Designing a minibinder for a SIMPL domain-containing protein

The surface this binder covers is a largely nonpolar patch of helix, strand and loop on a SIMPL domain-containing protein from Rhodobacterales. The binder has 63 residues and three helices. All structures and binding effects described here are predicted by computation, with none measured in a laboratory.

Target sequence: MRPAWTGAAMAQGAGLAEASRTLSVGGTGRVDLAPDMAMVRIGVTHQDRVAATALRMTSDAVAAMLARLEALGVAARDMQTAGLSLTPVWRDRSGPQGQPAPWGFEASNIVNLRLRDLDALGPVLDALVTDGANRLDGVSFGLQDPDSAMDEARRLAVADARRKAALFAEAAGVRLGPVISLSETGGGMPRPQMMEMAAMRSDAVPIAAGEVGVSASVQMVFALE

Starting binder: SNMTEKEKLLEEYLKVEKLANKYGVSPQTGSGMELAFRYMSVKLIKHIISALKEEVEEAKKKQ

A model of the two together, with the target as the first chain:
């Protein structure tokens, strides 16, 4: 008695052929946009031999900064203090034998500020410095609506995958069927393009406007007909 | 060619920043200072550069 060996193999082969009647492609999309928001870290630092004095001077200065920002039209949601810190200060040659020794305290506080009008960046910084801000920890740029830019990058990624799938199907002499699966791959928060330029920093002196690059990647599986 | 005043100041800032790094002075300005100079007044930019130079000179004295 011969089992249906050939028939069983053909049935499994038919099942494997059905499973392999798919086309898997990746797609990528990228949107480069001019930034429309600035994030500023600016604050005050005061030193005093008396910790309470350093704390009070710093707290008063931060309160004045927040009041000025409010008067300039910055919304409360766009300003946040990082918290008051207090650290000891050691000064050279303060010790009995000229070694570093405790001198006093440094109090500091930083305001995290979002400016949704880039034209206000200069005037706001000027006003805060005039009022006593003496620490600028950084300025960075971004998008007010990064989700909208990400949605566009996702649309472009799907369009790219569909374009590739159509090309492959035509070249292979088959018809492209419906989407079987779609997954987003490598998805992360948008990364500023200026950070890539800063990492490549050299002796050259560019004043090029940075752009914020937003990208998305998808993996799509299509039926083949 | 004719560089703008801000372009010259940016060039000066970057030289001072490089020198600051050599002496262990971190110019806590973040990655966006180049673009930020476009929006800042020349007066503010000069103030920032002068302050960084003073920090570097203080660091040199300690070495």
């Amino acid at each position: 008695m011969r089992p249906a060996w050939t028939g069983a193999a053909m049935a499994q082969g038919a099942g494997l052929a059905e499973a392999s009647r798919t086309l898997s492609v990746g797609g990528t999309g990228r949107v480069d946009l001019a930034p429309d928001m600035a994030m500023v870290r600016i604050g005050v630092t005061h030193q005093d031999r008396v910790a309470a004095t350093a704390l009070r001077m710093t707290s008063d200065a931060v309160a004045a900064m927040l009041a000025r920002l409010e008067a300039l039209g910055v919304a409360a949601r766009d300003m946040q203090t990082a918290g008051l810190s207090l650290t000891p200060v050691w000064r050279d040659r303060s010790g009995p034998q000229g070694q570093p020794a405790p001198w006093g305290f440094e109090a500091s506080n930083i305001v995290n500020l979002r400016l949704r009008d880039l034209d206000a960046l200069g005037p706001v910084l000027d006003a805060l410095v005039t009022d006593g801000a003496n620490r600028l920890d950084g300025v960075s740029f971004g998008l007010q609506d990064p989700d909208s830019a990400m949605d566009e990058a996702r649309r472009l990624a799907v369009a790219d995958a569909r374009r590739k799938a159509a090309l492959f199907a035509e070249a292979a002499g088959v018809r492209l069927g419906p989407v079987i699966s779609l997954s987003e791959t490598g998805g992360g928060m948008p990364r500023p393009q200026m950070m890539e330029m800063a990492a490549m920093r050299s002796d050259a002196v560019p004043i090029a406007a940075g752009e914020v690059g937003v990208s998305a990647s998808v993996q799509m599986v299509f039926a083949l007909e | 060619s004719n560089m703008t005043e801000k372009e010259k100041l940016l060039e000066e800032y970057l030289k001072v920043e490089k020198l600051a790094n050599k002496y262990g002075v971190s110019p806590q300005t973040g990655s966006g200072m180049e673009l930020a100079f476009r929006y800042m007044s020349v007066k503010l930019i000069k103030h920032i550069i002068s302050a960084l130079k003073e920090e570097v000179e203080e660091a040199k004295k300690k070495q």

At the start, the binder's second helix lies against target Leu118, Leu121, Val139 and Phe141. Its first helix meets target Val205 and Ile207, and its third meets target Leu125 and Leu136. Each design is made from the template, meaning the best design so far.

What does L35F do in the binder's second helix? Predicted binding is weaker, and the change is dropped. Binder Leu35 rests against target Phe141 and Ala209, but the phenylalanine version cannot be placed reliably on the target. The larger ring may be hard to accommodate in this particular template.

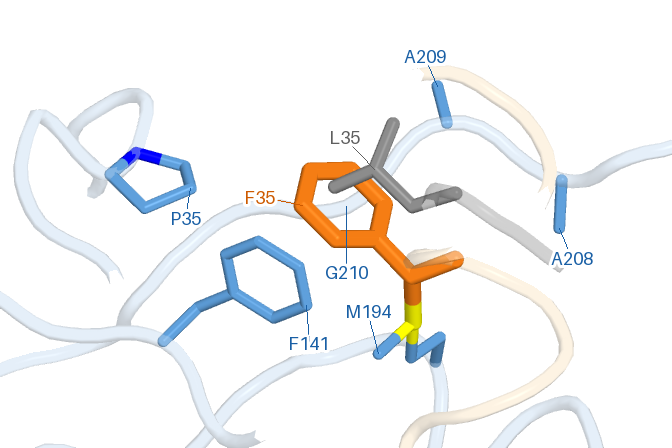
L35F is shown with target Pro35, Phe141 and Ala209, with the old side chain gray, the new one orange and target residues blue. Only one of the repeated predictions is pictured each time, with dashes for its possible hydrogen bonds; the description keeps to bonds found in a majority of the models.

How does E7D, in the first helix, fare? Predicted binding is about the same, so the template stands. Binder Glu7 touches target Ile207, whereas the shorter aspartate has no lasting contact. The binder shifts, and its Glu11 leaves target Val205, suggesting that neither contact contributes much.

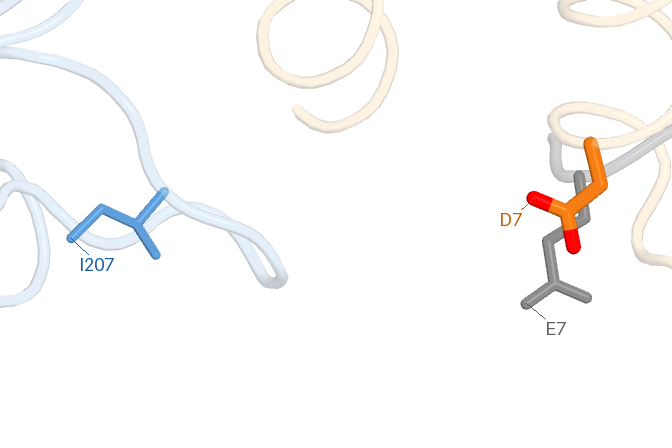
E7D is shown with target Ile207.

What happens when L10Y in the first helix accompanies Y39K in the second? Predicted binding becomes much weaker, and neither is kept. Binder Leu10 touches target Val205, while binder Tyr39 lies against target Leu118, Leu121 and Phe141 and shares a backbone hydrogen bond with target Gly122. The new design has no dependable placement. A charged lysine probably suits that nonpolar cluster poorly, but the two changes are not separated here.

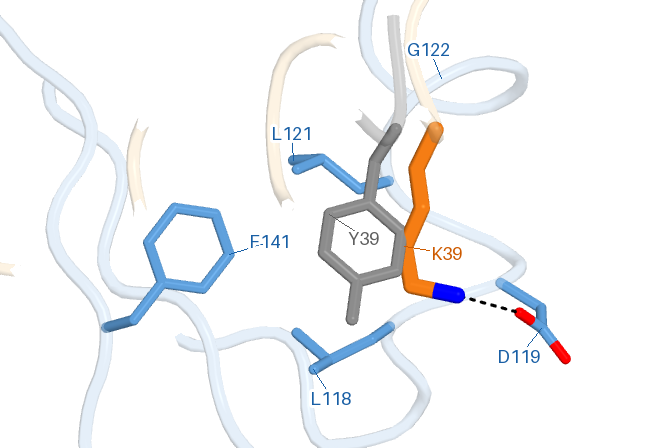
Y39K is shown with target Leu118, Leu121, Gly122 and Phe141.

And Y39E on its own? It gives much weaker predicted binding, so the binder keeps Tyr39. The modelled complex is too uncertain to supply new contacts. Glutamate could in principle make the same backbone hydrogen bond, so the likely cost is exchanging an aromatic ring for a charge beside the target's leucines and phenylalanine.

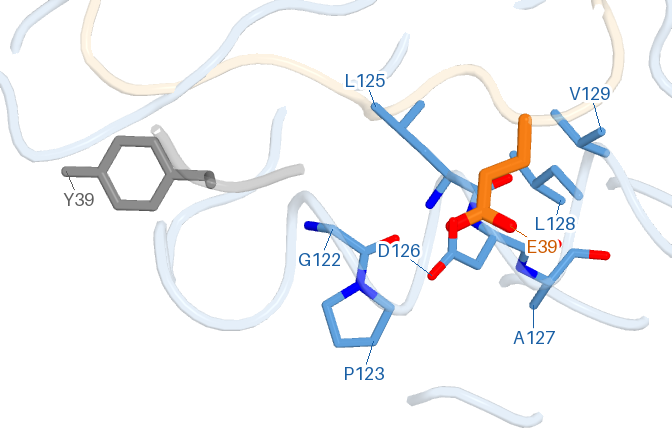
Y39E, laid onto the template's pose, is shown with target Gly122, Leu125, Asp126 and Val129.

What comes of H47W in the third helix? Predicted binding is stronger, and this design becomes the template. Binder His47 has no consistent partner, but tryptophan reaches target Val129 and Asn134. Its broad ring plausibly covers surface between the target's helix and strand that histidine leaves open. Binder Met33 also gains contact with target Val139.

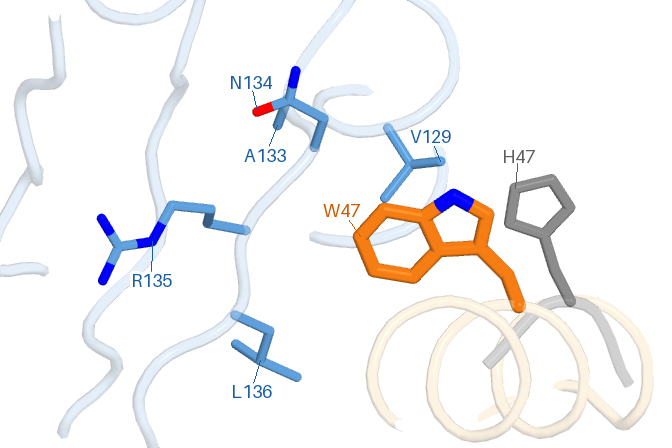
H47W is shown with target Val129, Asn134 and Leu136.

Does L10I, in the first helix, make a difference? Predicted binding is weaker, so leucine stays. In this template binder Leu10 no longer holds a steady contact with the target, and isoleucine makes none either. The binder's placement shifts, but the contacts do not explain the loss.

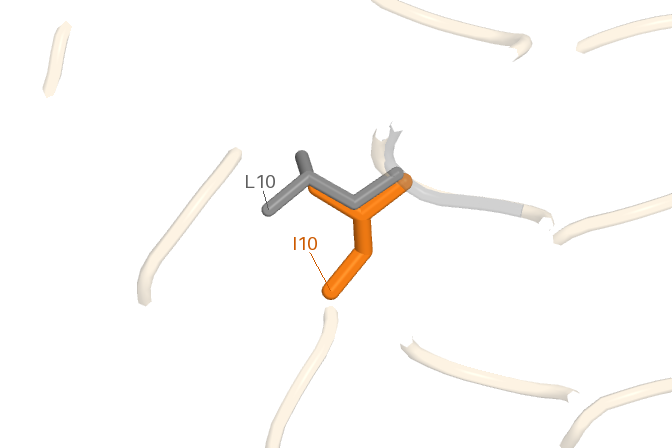
L10I is shown with the old binder laid onto the new pose and no target residue close enough to draw.

What about L10M at the same position? It leaves predicted binding essentially unchanged and is not adopted. Neither leucine nor methionine engages the target consistently. Binder Met33 loses its contact with target Val139, at no evident cost.

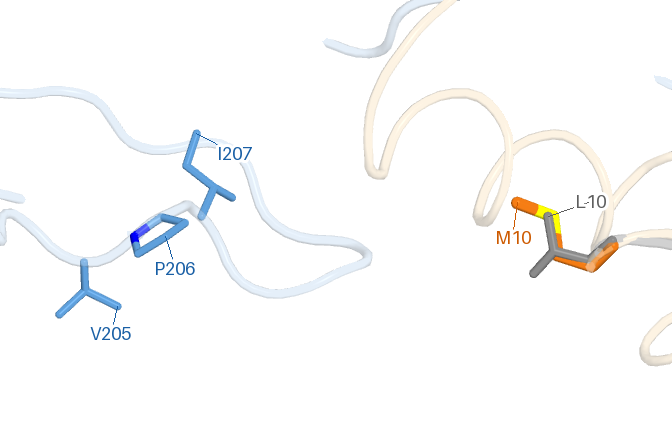
L10M is shown with target Val205, Pro206 and Ile207.

How do L44Y and I48T fare together in the third helix? Predicted binding is far weaker, and both are discarded. In the template, binder Leu44 meets target Leu125 and binder Ile48 meets target Leu136, but no reliable arrangement emerges after the changes. Tyrosine may crowd the first site, or the smaller, polar threonine may cover the second poorly. Either or both could be responsible.

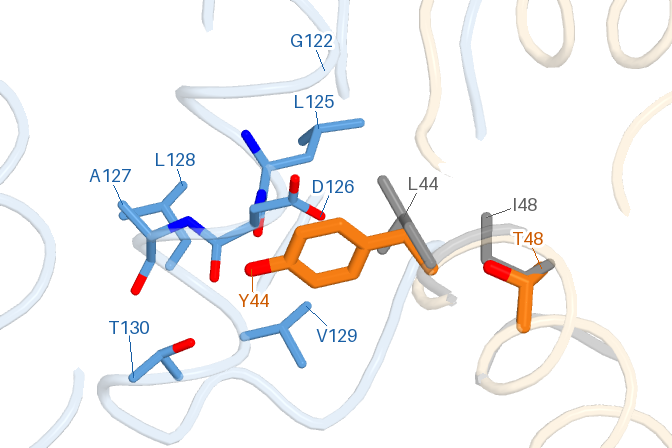
L44Y and I48T, laid onto the template's pose, are shown with target Gly122, Leu125, Asp126 and Val129.

What follows from combining L10M with W47L? The pair makes predicted binding weaker, and the template is retained. Binder position 10 still has no steady partner. Where binder Trp47 covers target Val129 and Asn134, leucine only grazes Val129. The binder shifts, and its Met33 leaves target Val139. Since L10M alone makes little difference, losing the large ring is the likelier cause.

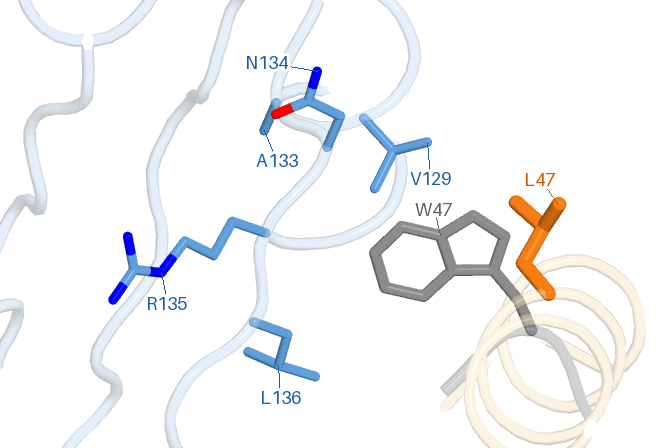
W47L is shown with target Val129, Asn134 and Leu136.

Does S31T matter, early in the second helix? Predicted binding stays about level, and serine remains. Binder Ser31 only brushes target Met194, and threonine finds no regular contact, so there seems to be little to lose or gain in this exchange.

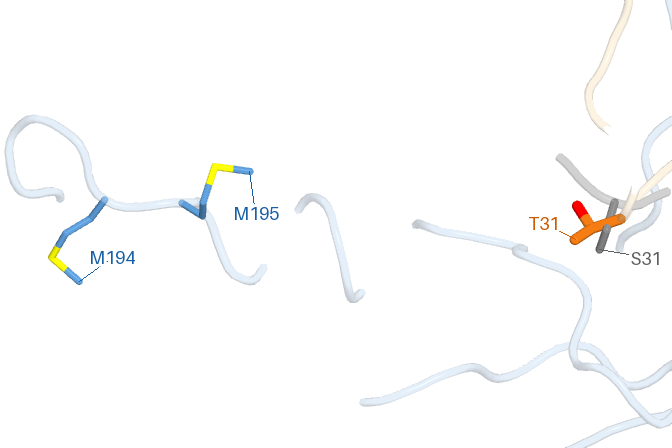
S31T is shown with target Met194 and Met195.

What does G32V do one position along? Stronger predicted binding makes this the new template. Binder Gly32 scarcely reaches target Val139 and Phe141, whereas valine sits against Phe141, probably filling space that glycine leaves empty. As the binder shifts, its Leu35 gains target Gly210 and its Trp47 gains target Leu136, while its Met33 and Ala36 lose target Val139. The benefit may therefore include the wider rearrangement.

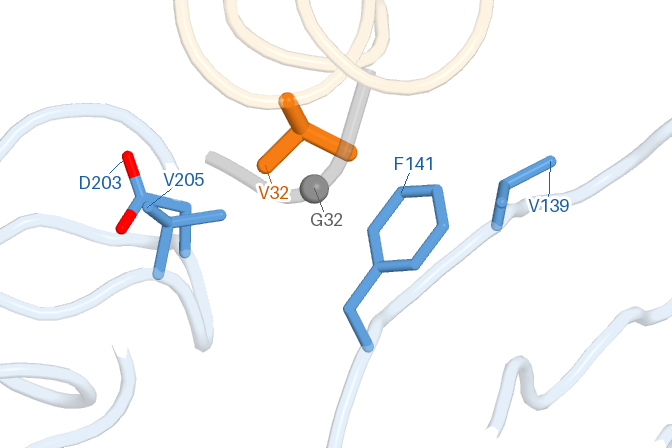
G32V is shown with target Val139 and Phe141.

How does L35F behave in this template? Predicted binding is about the same, and the change is not kept. Like leucine, binder Phe35 touches target Phe141 and Gly210, and it adds target Pro35. However, the binder moves, its Gln28 leaves target Gly138, and its Ser41 loses a hydrogen bond to target Asp126. Gains and losses may cancel. The contrast with the earlier L35F design suggests that a change's effect depends on its surroundings.

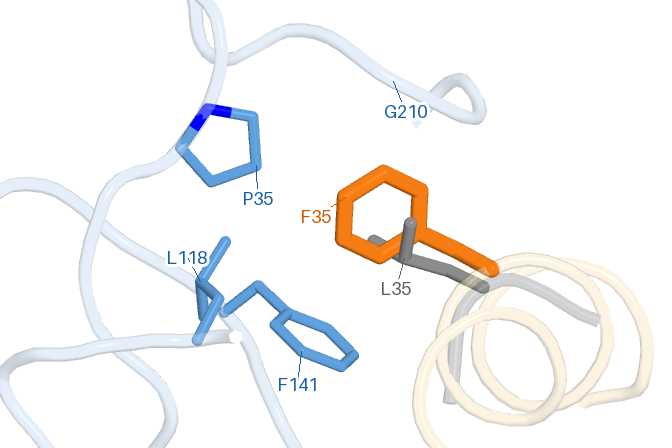
L35F is shown with target Pro35, Leu118, Phe141 and Gly210.

What is the effect of T29Y, in the loop before the second helix, together with L44A? Much weaker predicted binding rules the pair out. Binder Thr29 only skims target Asp203, while binder Leu44 lies against target Leu125. The new design cannot be positioned with confidence. Alanine would remove much of that leucine pairing, and both designs that replace Leu44 fare badly, but neither isolates it. The bulky loop tyrosine could also contribute.

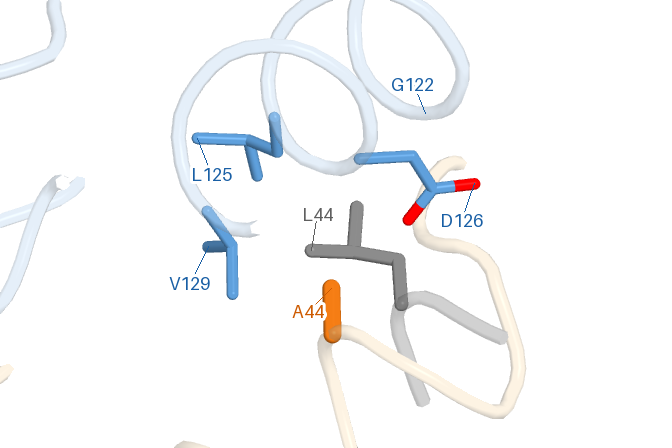
L44A is shown with target Gly122, Leu125, Asp126 and Val129.

What if L35F comes with A51I in the third helix? Predicted binding is stronger, and both enter the template. Binder Ala51 has no stable contact, but isoleucine reaches target Arg135 and Leu136. Binder Phe35 keeps target Phe141 and Gly210 and adds target Pro35 and Leu118. The binder resettles, with its Met40 gaining target Leu121, its Gln28 losing target Gly138 and its Trp47 losing target Arg135. Because L35F alone is neutral in the same template, the longer nonpolar side chain at 51 probably supplies the gain, by itself or in cooperation with Phe35.

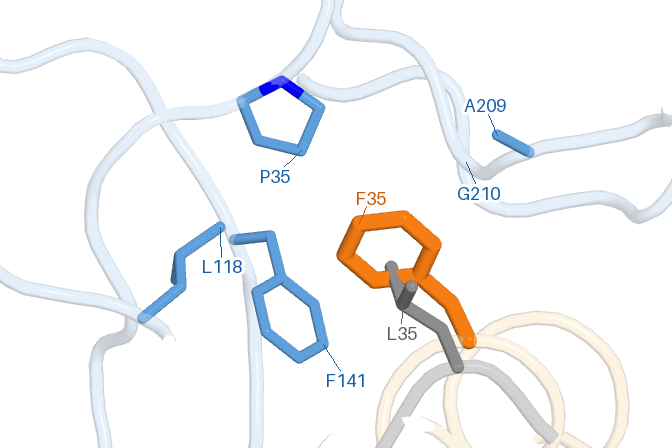
L35F, in the design that also carries A51I, is shown with target Pro35, Leu118, Phe141 and Gly210.

Does V56I, farther along the third helix, alter anything? Predicted binding hardly moves, so valine stays. Neither side chain at binder position 56 makes sustained contact, and the extra carbon presumably has no target surface to cover.

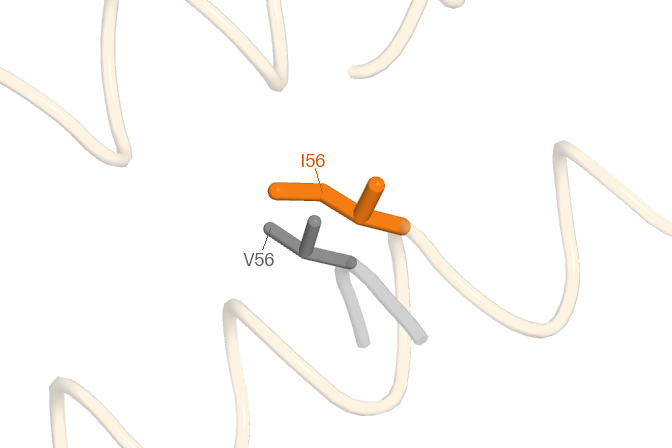
V56I is shown with no target residue close enough to draw.

How do the loop changes Q28G and T29S fare alongside V42I in the third helix? Together they make predicted binding stronger, and all three are carried forward. Binder Gln28 touches target Val139 and hydrogen bonds to its backbone, and glycine gives up both interactions. Binder position 29 goes from no steady contact to a light touch on target Glu196, while position 42 has no regular partner before or after.

The gains appear nearby. Binder Pro27 now rests on target Leu136 and forms a backbone hydrogen bond with target Val139, which binder Val32 also reaches. A more flexible loop may settle more closely against the target's strand, but no single change can be credited.

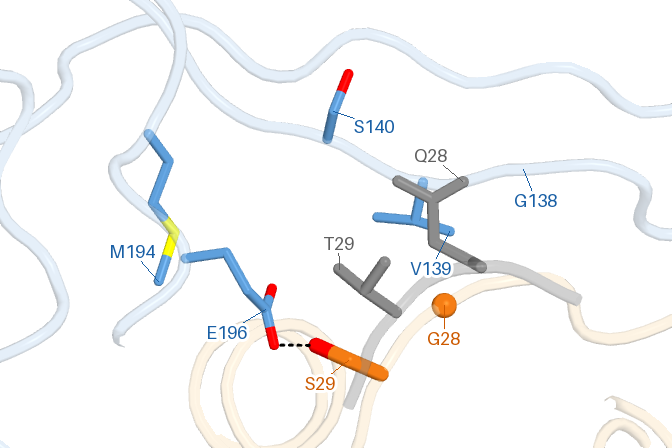
Q28G and T29S are shown with target Gly138, Val139, Ser140 and Glu196.

What does S31M do in the second helix? Predicted binding is much the same, and the template keeps serine. Binder Ser31 now hydrogen bonds to target Glu196, whereas methionine spreads across target Met194, Met195, Glu196 and Met197. The added surface may simply offset the lost hydrogen bond.

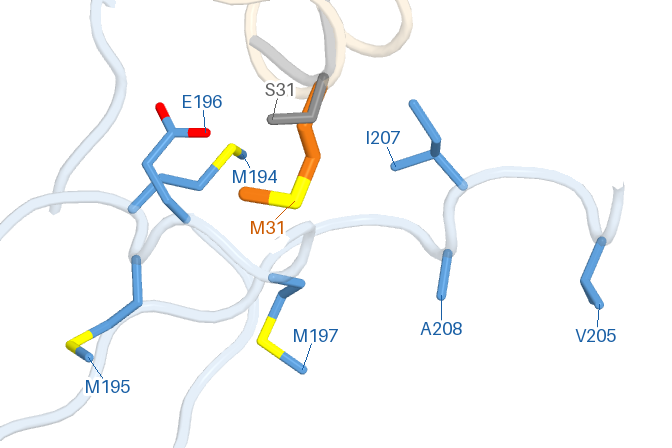
S31M is shown with target Met194, Met195, Glu196 and Met197.

The best design overall carries Q28G, T29S, G32V, L35F, V42I, H47W and A51I. Its predicted binding is much stronger than that of the starting binder, and its interface is modelled with confidence.

Final binder: SNMTEKEKLLEEYLKVEKLANKYGVSPGSGSVMEFAFRYMSIKLIKWIISILKEEVEEAKKKQ

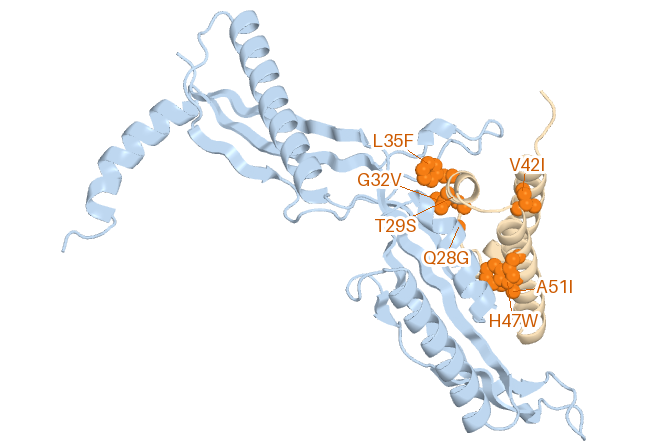
The whole final complex is shown with the target pale blue, the binder pale orange and the side chains that differ from the start as orange spheres.

For this target, the predictions favor nonpolar coverage of two neighboring areas. The binder's second helix covers target Leu118, Leu121, Val139 and Phe141, with a compact valine at 32 and an aromatic tyrosine at 39. Binder position 35 takes leucine or, in suitable surroundings, phenylalanine. The third helix covers target Leu125, Val129 and the strand from Asn134 to Leu136, using a broad tryptophan at 47 and aliphatic side chains at 44, 48 and 51.

Polar contacts border these areas in the final model. Binder Pro27 bonds to the backbone of target Val139, and binder Ser31 to target Glu196. Binder Glu55, which is never varied, forms a salt bridge with target Arg135 but also lies near the like charge of target Asp137.

The predictions argue against a charge at binder position 39, leucine in place of Trp47, and isoleucine at 10. They also suggest caution in replacing binder Leu44 or Ile48, although that evidence comes only from paired changes. Extra bulk brings no predicted benefit at binder positions 31 or 56, and is most favored where it reaches the target's nonpolar helix and strand surface, as at 32, 47 and probably 51.